Researcher: The target is chaperone modulatory protein CbpM from Betaproteobacteria: MSRTPSTVVCEAVELIEGDALSVEQLARLCGVAPQWVLARVRDELLSATWRGGVCTFSATTVWRAQQMAAIERQFDADPALAALVADLSEELQRLRAELAYCRARGL

The starting nanobody, numbered sequentially rather than by an antibody scheme, is: QVQLQESGGGLVQAGGSLRLSCKASGITFRRYHFTWYRQAPGKERELVALITNGGIDATVDSVKGRFTISRDNVQNTVYLEMNNLKPEDTAVYYCNAHYGYDGLDYWGQGTQVTVSS

Co-folded model of the target and the binder:
Amino acid sequence: MSRTPSTVVCEAVELIEGDALSVEQLARLCGVAPQWVLARVRDELLSATWRGGVCTFSATTVWRAQQMAAIERQFDADPALAALVADLSEELQRLRAELAYCRARGL
Amino acid sequence: QVQLQESGGGLVQAGGSLRLSCKASGITFRRYHFTWYRQAPGKERELVALITNGGIDATVDSVKGRFTISRDNVQNTVYLEMNNLKPEDTAVYYCNAHYGYDGLDYWGQGTQVTVSS
Repeated sequence: MSRTPSTVVCEAVELIEGDALSVEQLARLCGVAPQWVLARVRDELLSATWRGGVCTFSATTVWRAQQMAAIERQFDADPALAALVADLSEELQRLRAELAYCRARGL
Repeated sequence: QVQLQESGGGLVQAGGSLRLSCKASGITFRRYHFTWYRQAPGKERELVALITNGGIDATVDSVKGRFTISRDNVQNTVYLEMNNLKPEDTAVYYCNAHYGYDGLDYWGQGTQVTVSS
């Protein structure tokens, strides 16, 4: 057994802590099957929040998943490669925001 | 110069309806994804609904069947139609615009929604 899934066993407690998107909603927004989403969560390529034993997703994760799905389709890319592209894109956006902040402050 | 301006908030009795608007300028509107968030006093900002640049939308479970997000690419405006409002919907509602790979997110200043019991 080379790897244990990152799944956490949770009690079935419904809390109204915050609203997030379901696996099915994320899949529809990205044009993929729900199984595609779950596989990427299992492989730690997409982040999920666990509420009452159910995976939920942020808007940020929706945008990441859309990018990954597009890369996989357009280039027949391995999921890990698509995730790397998403990581690089997100880091580029972060650096651009930081640069804009620094320029606004004269640094 | 990018600006997002929310409007349409106000005081409403439980069971009532409101329509929020988010008018955008300074961007190529049809290329952006839009999201409504809300933040009640003392709570973290939470997702309410989103709509892709292609018009595919989703809402979170707590507002499913009551809230509808839509966009008008001619008027450069995103809407949140809120029906059957409950006191727990009381919050400041924020519009967010996201472009994907190479854009910065933009935020509106927010509009207050207050639902009395």

Modeller: All structures and effects on binding here are a model's predictions, not measurements.

Researcher: Take H33F+G103S. The binder's His33, in CDR1, rests on target Trp63, and Gly103, in CDR3, grazes target Gln93. Is the pair favourable or unfavourable for binding?

Modeller: Unfavourable, the prediction says, so the starting design remains the parent. Phe33 meets target Val62 and Trp63, while Ser103 makes no lasting contact. The binder shifts: its Tyr99 and Tyr101 reach Trp63, but its Leu50 leaves it. The larger ring may be responsible, though the changes can't be separated.

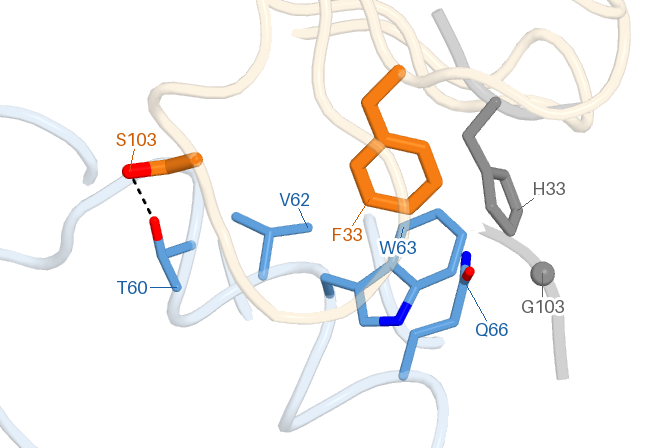
H33F+G103S near target Thr60, Val62, Trp63 and Gln66, with old side chains in gray, new ones in orange and target residues in blue. Each close-up shows one of several predicted models, with close polar atoms joined by dashes; the text counts only contacts that most of the models share.

Researcher: Thr59, in CDR2, has a backbone hydrogen bond with target Gln25. Does T59R make a better binder?

Modeller: No, a far worse one by prediction. The model cannot place the binder with confidence, so there are no new contacts to read. A long, positively charged side chain may fit poorly here.

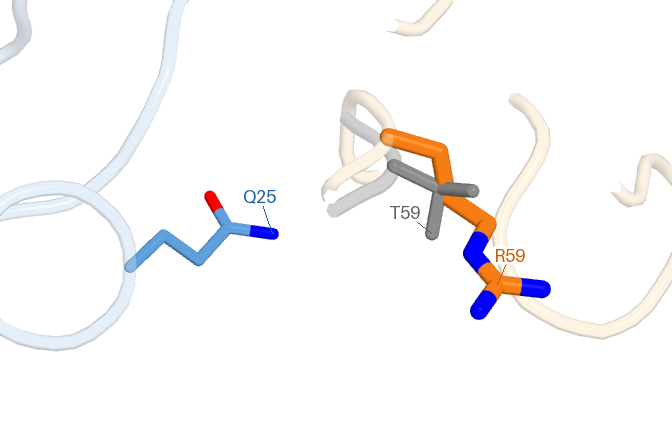
T59R beside target Gln25.

Researcher: Asp105, in CDR3, only brushes target Gln93. True or false: with D105I, the design binds less well than the parent.

Modeller: True, it is predicted to bind less well. Ile105 does settle against Gln93, so the contacts don't explain the loss. Perhaps a polar side chain better suits that polar neighbour.

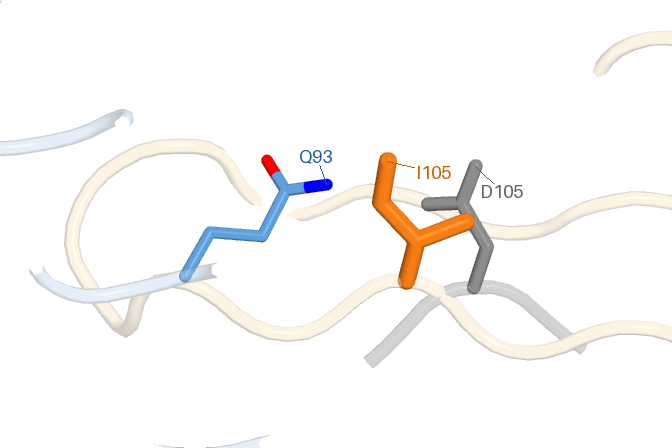
D105I beside target Gln93.

Researcher: Ile56, in CDR2, leans on target Leu29. Would I56R hold the target more firmly?

Modeller: No, the expected hold is about as firm as before, and the parent stays. Arg56 also leans on Leu29, so the hydrocarbon stretch of arginine can probably stand in for isoleucine.

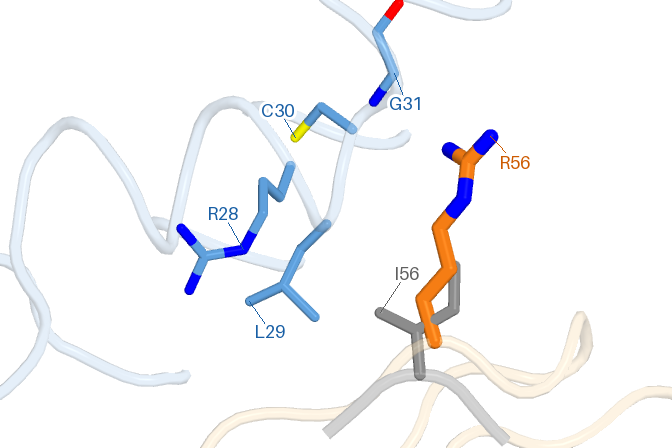
I56R with target Arg28, Leu29, Cys30 and Gly31.

Researcher: Back to His33 and its contact with target Trp63. Is H33N favourable or unfavourable?

Modeller: Favourable in the model, and it becomes the parent. Asn33 keeps the Trp63 contact and adds a hydrogen bond to target Gln66. In CDR2, Thr52 now meets Trp63 and Asn53 also bonds to Gln66. The compact amide seems to pair with the glutamine while letting the neighbouring loop come close.

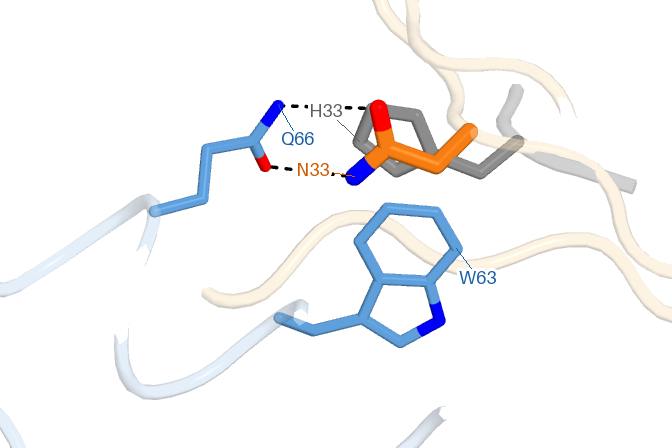
H33N with target Trp63 and Gln66.

Researcher: In CDR2, Leu50 nestles among target Leu21, Leu29, Ala59 and Trp63, and Asn53 has that bond to Gln66. Does L50E+N53T improve the binder?

Modeller: No, it is predicted to be much worse, with no reliable binding arrangement. Burying a carboxylate in that hydrophobic patch is the likely problem, although losing the asparagine could also contribute.

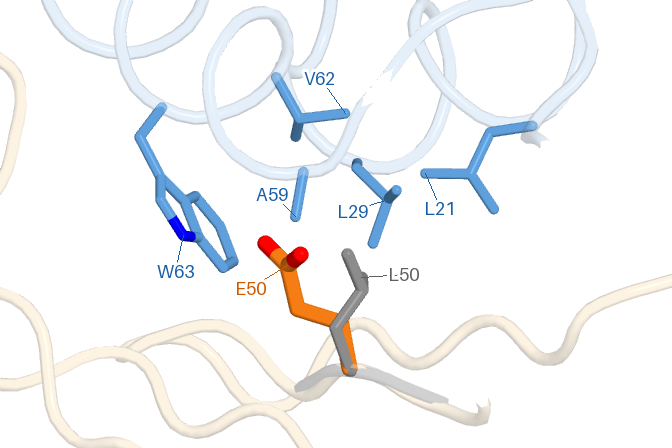
L50E, overlaid on the parent's pose, with target Leu21, Leu29, Ala59, Val62 and Trp63.

Researcher: Asn33 touches target Trp63 and bonds to Gln66; Asp102, in CDR3, has a backbone hydrogen bond with target Arg96. True or false: N33M+D102I weakens binding.

Modeller: True, the predicted loss is large, and the binder's placement becomes uncertain. Methionine cannot reproduce the amide's bond to Gln66, a plausible cause, but isoleucine may share the blame.

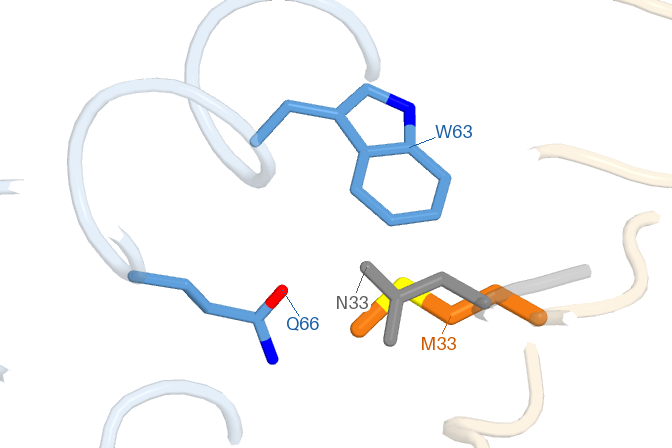
N33M near target Trp63 and Gln66.

Researcher: Thr52 lies against target Leu29 and Trp63, and the backbone of Gly100, in CDR3, bonds to target Gln93. Would T52P+G100V give a firmer hold?

Modeller: No, a far looser one is expected. Pro52 keeps both contacts and reaches target Gln66, but Val100 finds no stable partner. The binder moves, breaking its Asn53 bond to Gln66 and its Ile56 contact with Leu29. Both replacements restrict the backbone, which may distort the loops.

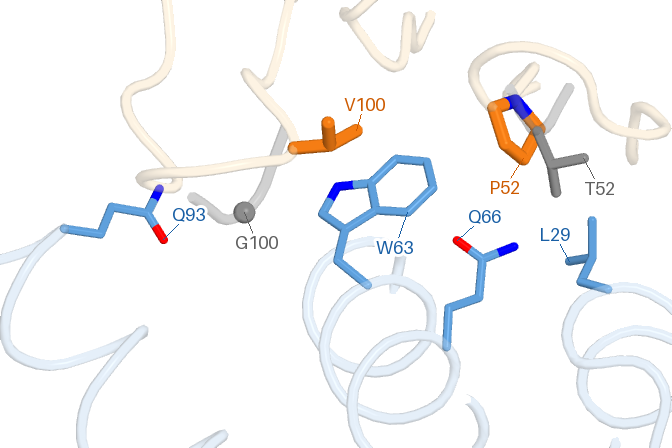
T52P+G100V with target Leu29, Trp63, Gln66 and Gln93.

Researcher: Thr35, in CDR1, skims target Ala59 and Trp63, while His98, in CDR3, sits against Trp63. Is T35F+H98F favourable or unfavourable?

Modeller: Strongly unfavourable by prediction; the model settles on no convincing complex. Phenylalanine can pair well with tryptophan, but there may be too little room here for these rings, particularly in place of a small threonine.

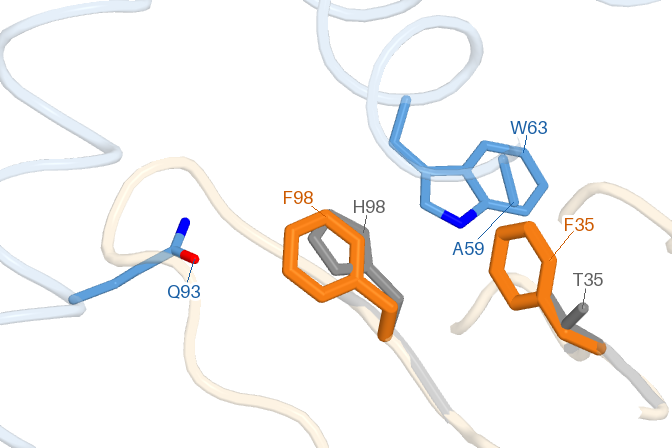
T35F+H98F, overlaid on the parent's pose, with target Ala59, Trp63 and Gln93.

Researcher: Ala58, in CDR2, contacts target Leu29. Does A58L make a better binder?

Modeller: No, a much worse one in the model. Leu58 reaches target Leu21 and Gln25 as well as Leu29, but the binder shifts and its Leu50 loses target Leu21 and Ala59. The extra bulk probably levers Leu50 partly out of its patch, so a residue can gain contacts at the interface's expense.

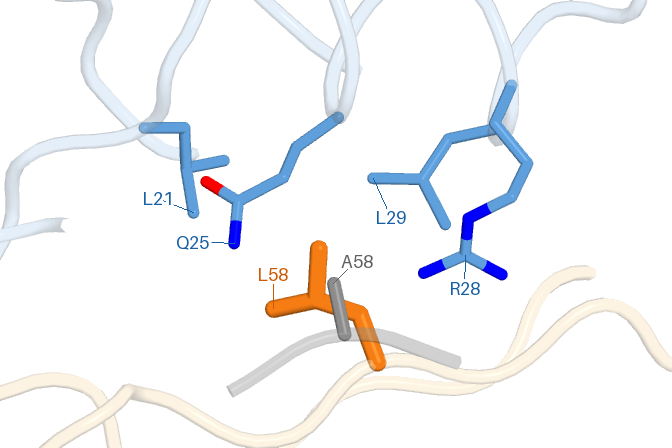
A58L among target Leu21, Gln25, Arg28 and Leu29.

Researcher: In the parent, Ile56 touches target Arg28 and Leu29, and Gly100 has its backbone bond to target Gln93. True or false: I56T+G100S binds less well.

Modeller: False; it is predicted to bind better and becomes the parent. Thr56 keeps both contacts, and Ser100 rests against target Gln67 instead of bonding to Gln93. Framework Glu46 loses touch with target Gly18. Small polar side chains plausibly suit these partly polar surroundings, but neither change can be credited alone.

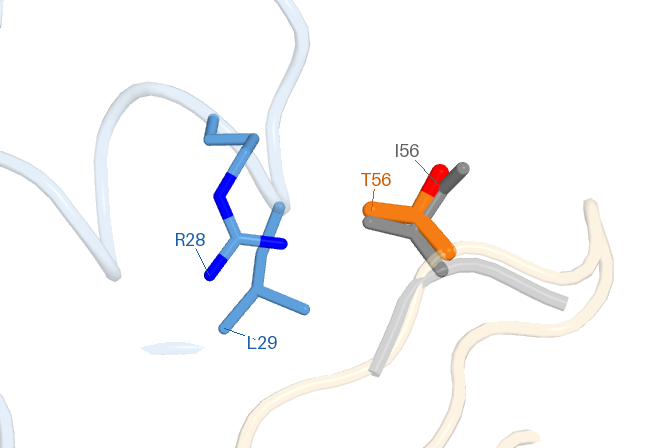
I56T beside target Arg28 and Leu29.

Researcher: Thr56 now lies on target Arg28 and Leu29, and Leu104, in CDR3, on target Arg96 and Ala97. Would T56Y+L104R grip more firmly?

Modeller: No, far less firmly, the prediction says. Tyr56 retains only Leu29, and Arg104 puts a positive charge near Arg96. The binder shifts, losing its Asp57 backbone bond to Arg28 and the contacts of its Ser100 and Tyr101 with target Gln67. Charge repulsion, tyrosine's bulk or both could be responsible.

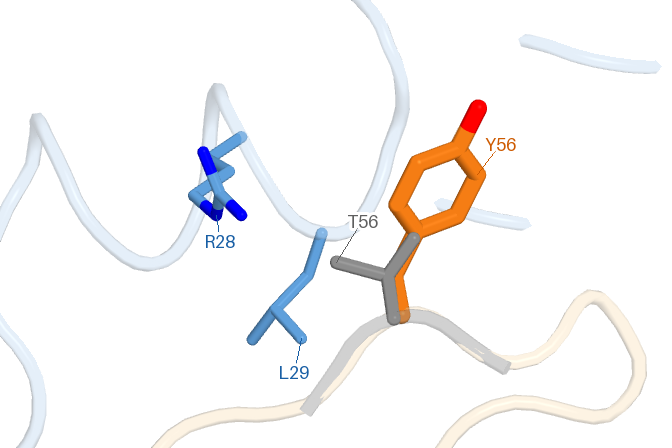
T56Y beside target Arg28 and Leu29.

Researcher: His98 sits against target Trp63, and Ser100 against target Gln67. Is H98N+S100P favourable or unfavourable?

Modeller: Very unfavourable, as computed. Asn98 still meets Trp63, but Pro100 only grazes target Gln66 and Gln67. The binder's Thr52 comes off Trp63 and its Tyr101 off Gln67. Proline may bend CDR3 away, though losing the histidine ring could matter too.

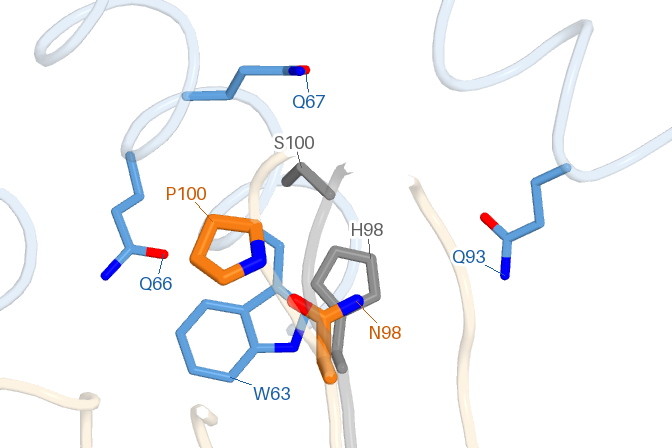
H98N+S100P with target Trp63, Gln66, Gln67 and Gln93.

Researcher: Asn33 still touches target Trp63 and bonds to Gln66. Does N33P make a better binder?

Modeller: No, it is modelled as far worse. Pro33 stays on Trp63 but cannot bond to Gln66. The binder also loses the Thr52 contact with Trp63 and the Asn53 bond to Gln66, both of which arrived with Asn33. That suggests the asparagine supports a small network spanning CDR1 and CDR2.

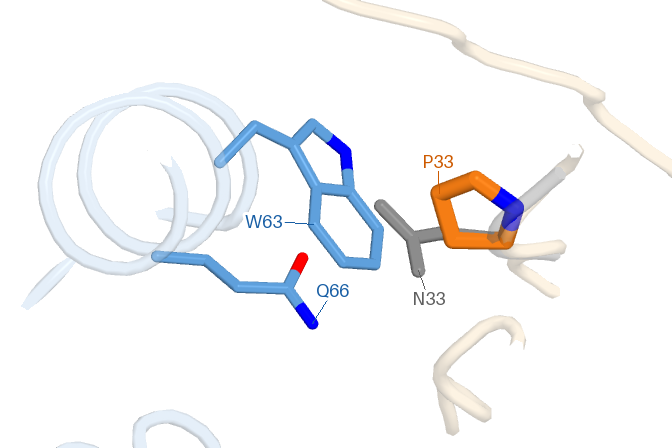
N33P with target Trp63 and Gln66.

Researcher: Thr59 has its backbone bond with target Gln25, and Gly103 lightly brushes target Leu92, Gln93 and Arg96. True or false: T59K+G103R weakens binding.

Modeller: True, predicted binding is weaker. Lys59 preserves the backbone bond, and the binder's Asp102 gains one with Gln93. Arg103, however, lies against Arg96, bringing like charges together. That may be the cost, although lysine is also suspect, given how arginine fares at position 59.

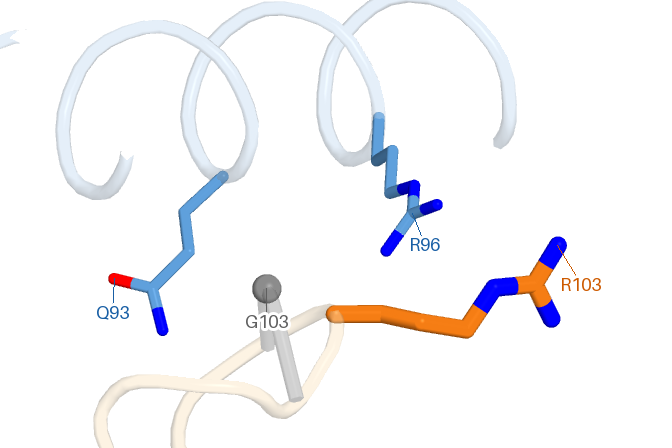
G103R near target Gln93 and Arg96.

Researcher: Thr35 skims target Ala59 and Trp63, and Tyr101, in CDR3, rests on target Gln67. Would T35D+Y101F hold on more firmly?

Modeller: No, the expected hold is far weaker, and no trustworthy placement emerges. Aspartate may bury a charge beside the hydrophobic patch, while phenylalanine removes tyrosine's hydroxyl. The pair doesn't reveal which matters.

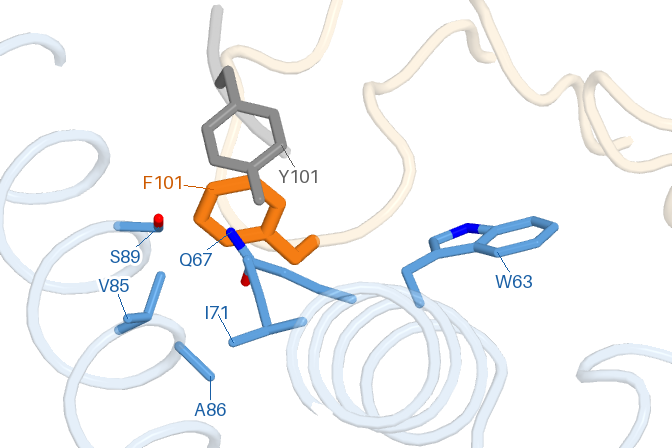
Y101F, overlaid on the parent's pose, near target Trp63, Gln67, Ile71 and Ser89.

Researcher: Take Thr35 again, at the edge of target Ala59 and Trp63, with Leu50, which contacts those two plus Leu21 and Leu29. Is T35N+L50I favourable or unfavourable?

Modeller: Unfavourable by a wide predicted margin. Asn35 just brushes Trp63, and Ile50 keeps leucine's partners and adds target Val62, while the binder's Thr52 leaves Trp63. These contacts hardly explain so large a drop. Isoleucine's branching may fit badly, or position 35 may need threonine, since every design replacing it fares poorly.

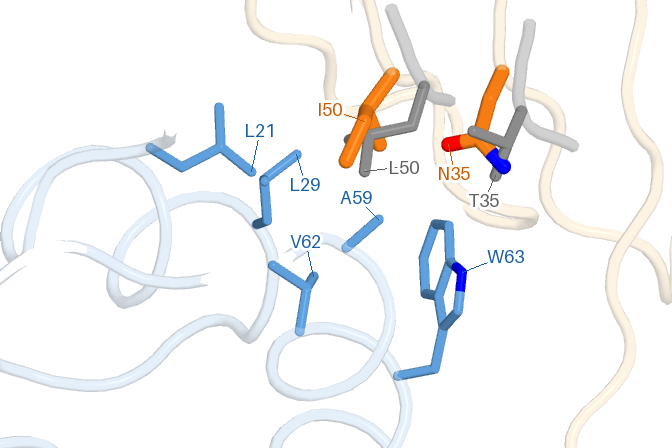
T35N+L50I with target Leu21, Leu29, Ala59, Val62 and Trp63.

Researcher: Tyr32, in CDR1, has no lasting target contact, and Asp102 has a backbone bond with target Arg96. Does Y32F+D102R make a better binder?

Modeller: Yes, the prediction improves, and both changes are kept. Phe32 makes no lasting contact either, and Arg102 retains the backbone bond. The binder's Ser100 gains a backbone bond with target Ser89, Tyr101 reaches target Ile71, and Asp105 trades its hydrogen bond with target Gln93 for simple contact. CDR3 seems to settle better, through either change. A backbone bond needs no particular side chain, which may be why reversing the charge is tolerated.

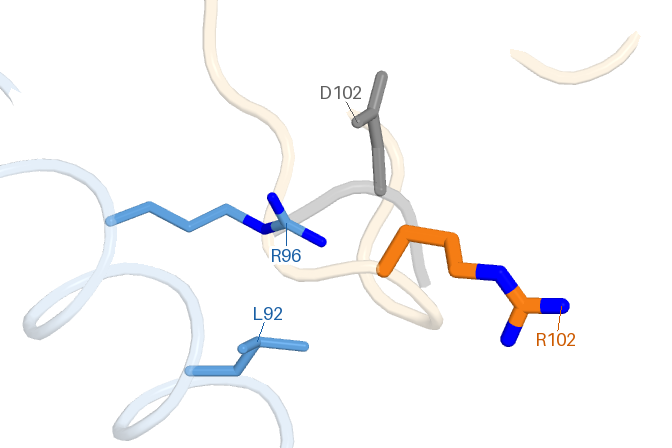
D102R near target Leu92 and Arg96.

Researcher: Which design is best overall?

Modeller: That one, carrying Y32F+H33N+I56T+G100S+D102R. It has a confidently modelled interface and is predicted to bind far better than the starting nanobody: QVQLQESGGGLVQAGGSLRLSCKASGITFRRFNFTWYRQAPGKERELVALITNGGTDATVDSVKGRFTISRDNVQNTVYLEMNNLKPEDTAVYYCNAHYSYRGLDYWGQGTQVTVSS

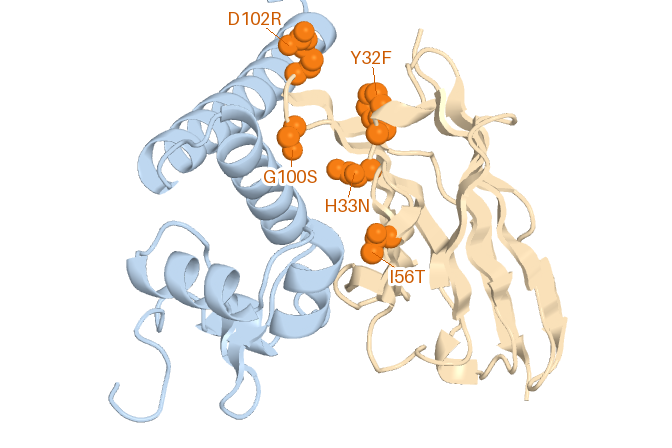
The final complex, with the target in pale blue, the binder in pale orange and side chains that differ from the start as orange spheres.

Researcher: What does this target want from a binder?

Modeller: The predictions favour close-fitting cover for its hydrophobic patch of Leu21, Leu29, Ala59 and Trp63. The binder supplies Leu47 and Leu50, flanked by Thr52, a small Ala58, and His98 against Trp63. Beside that patch, they favour asparagines at binder positions 33 and 53, bonding to target Gln66. Binder Asp57 and Thr59 add backbone bonds with target Arg28 and Gln25, while position 56 accepts isoleucine, arginine or threonine against Leu29.

In CDR3, the favoured arrangement has a small Ser100 and aromatic Tyr101 on target Gln67, a backbone bond from position 102 and hydrophobic contact from Leu104 at target Arg96, and a polar Asp105 by target Gln93.

The predictions argue against bulk at binder position 58, arginine at 59, isoleucine at 105 and proline at 33. With less certainty, because these changes come in pairs, they also discourage replacing Thr35 or Leu50, proline at 52 or 100, and positive charge at 103 or 104, close to target Arg96.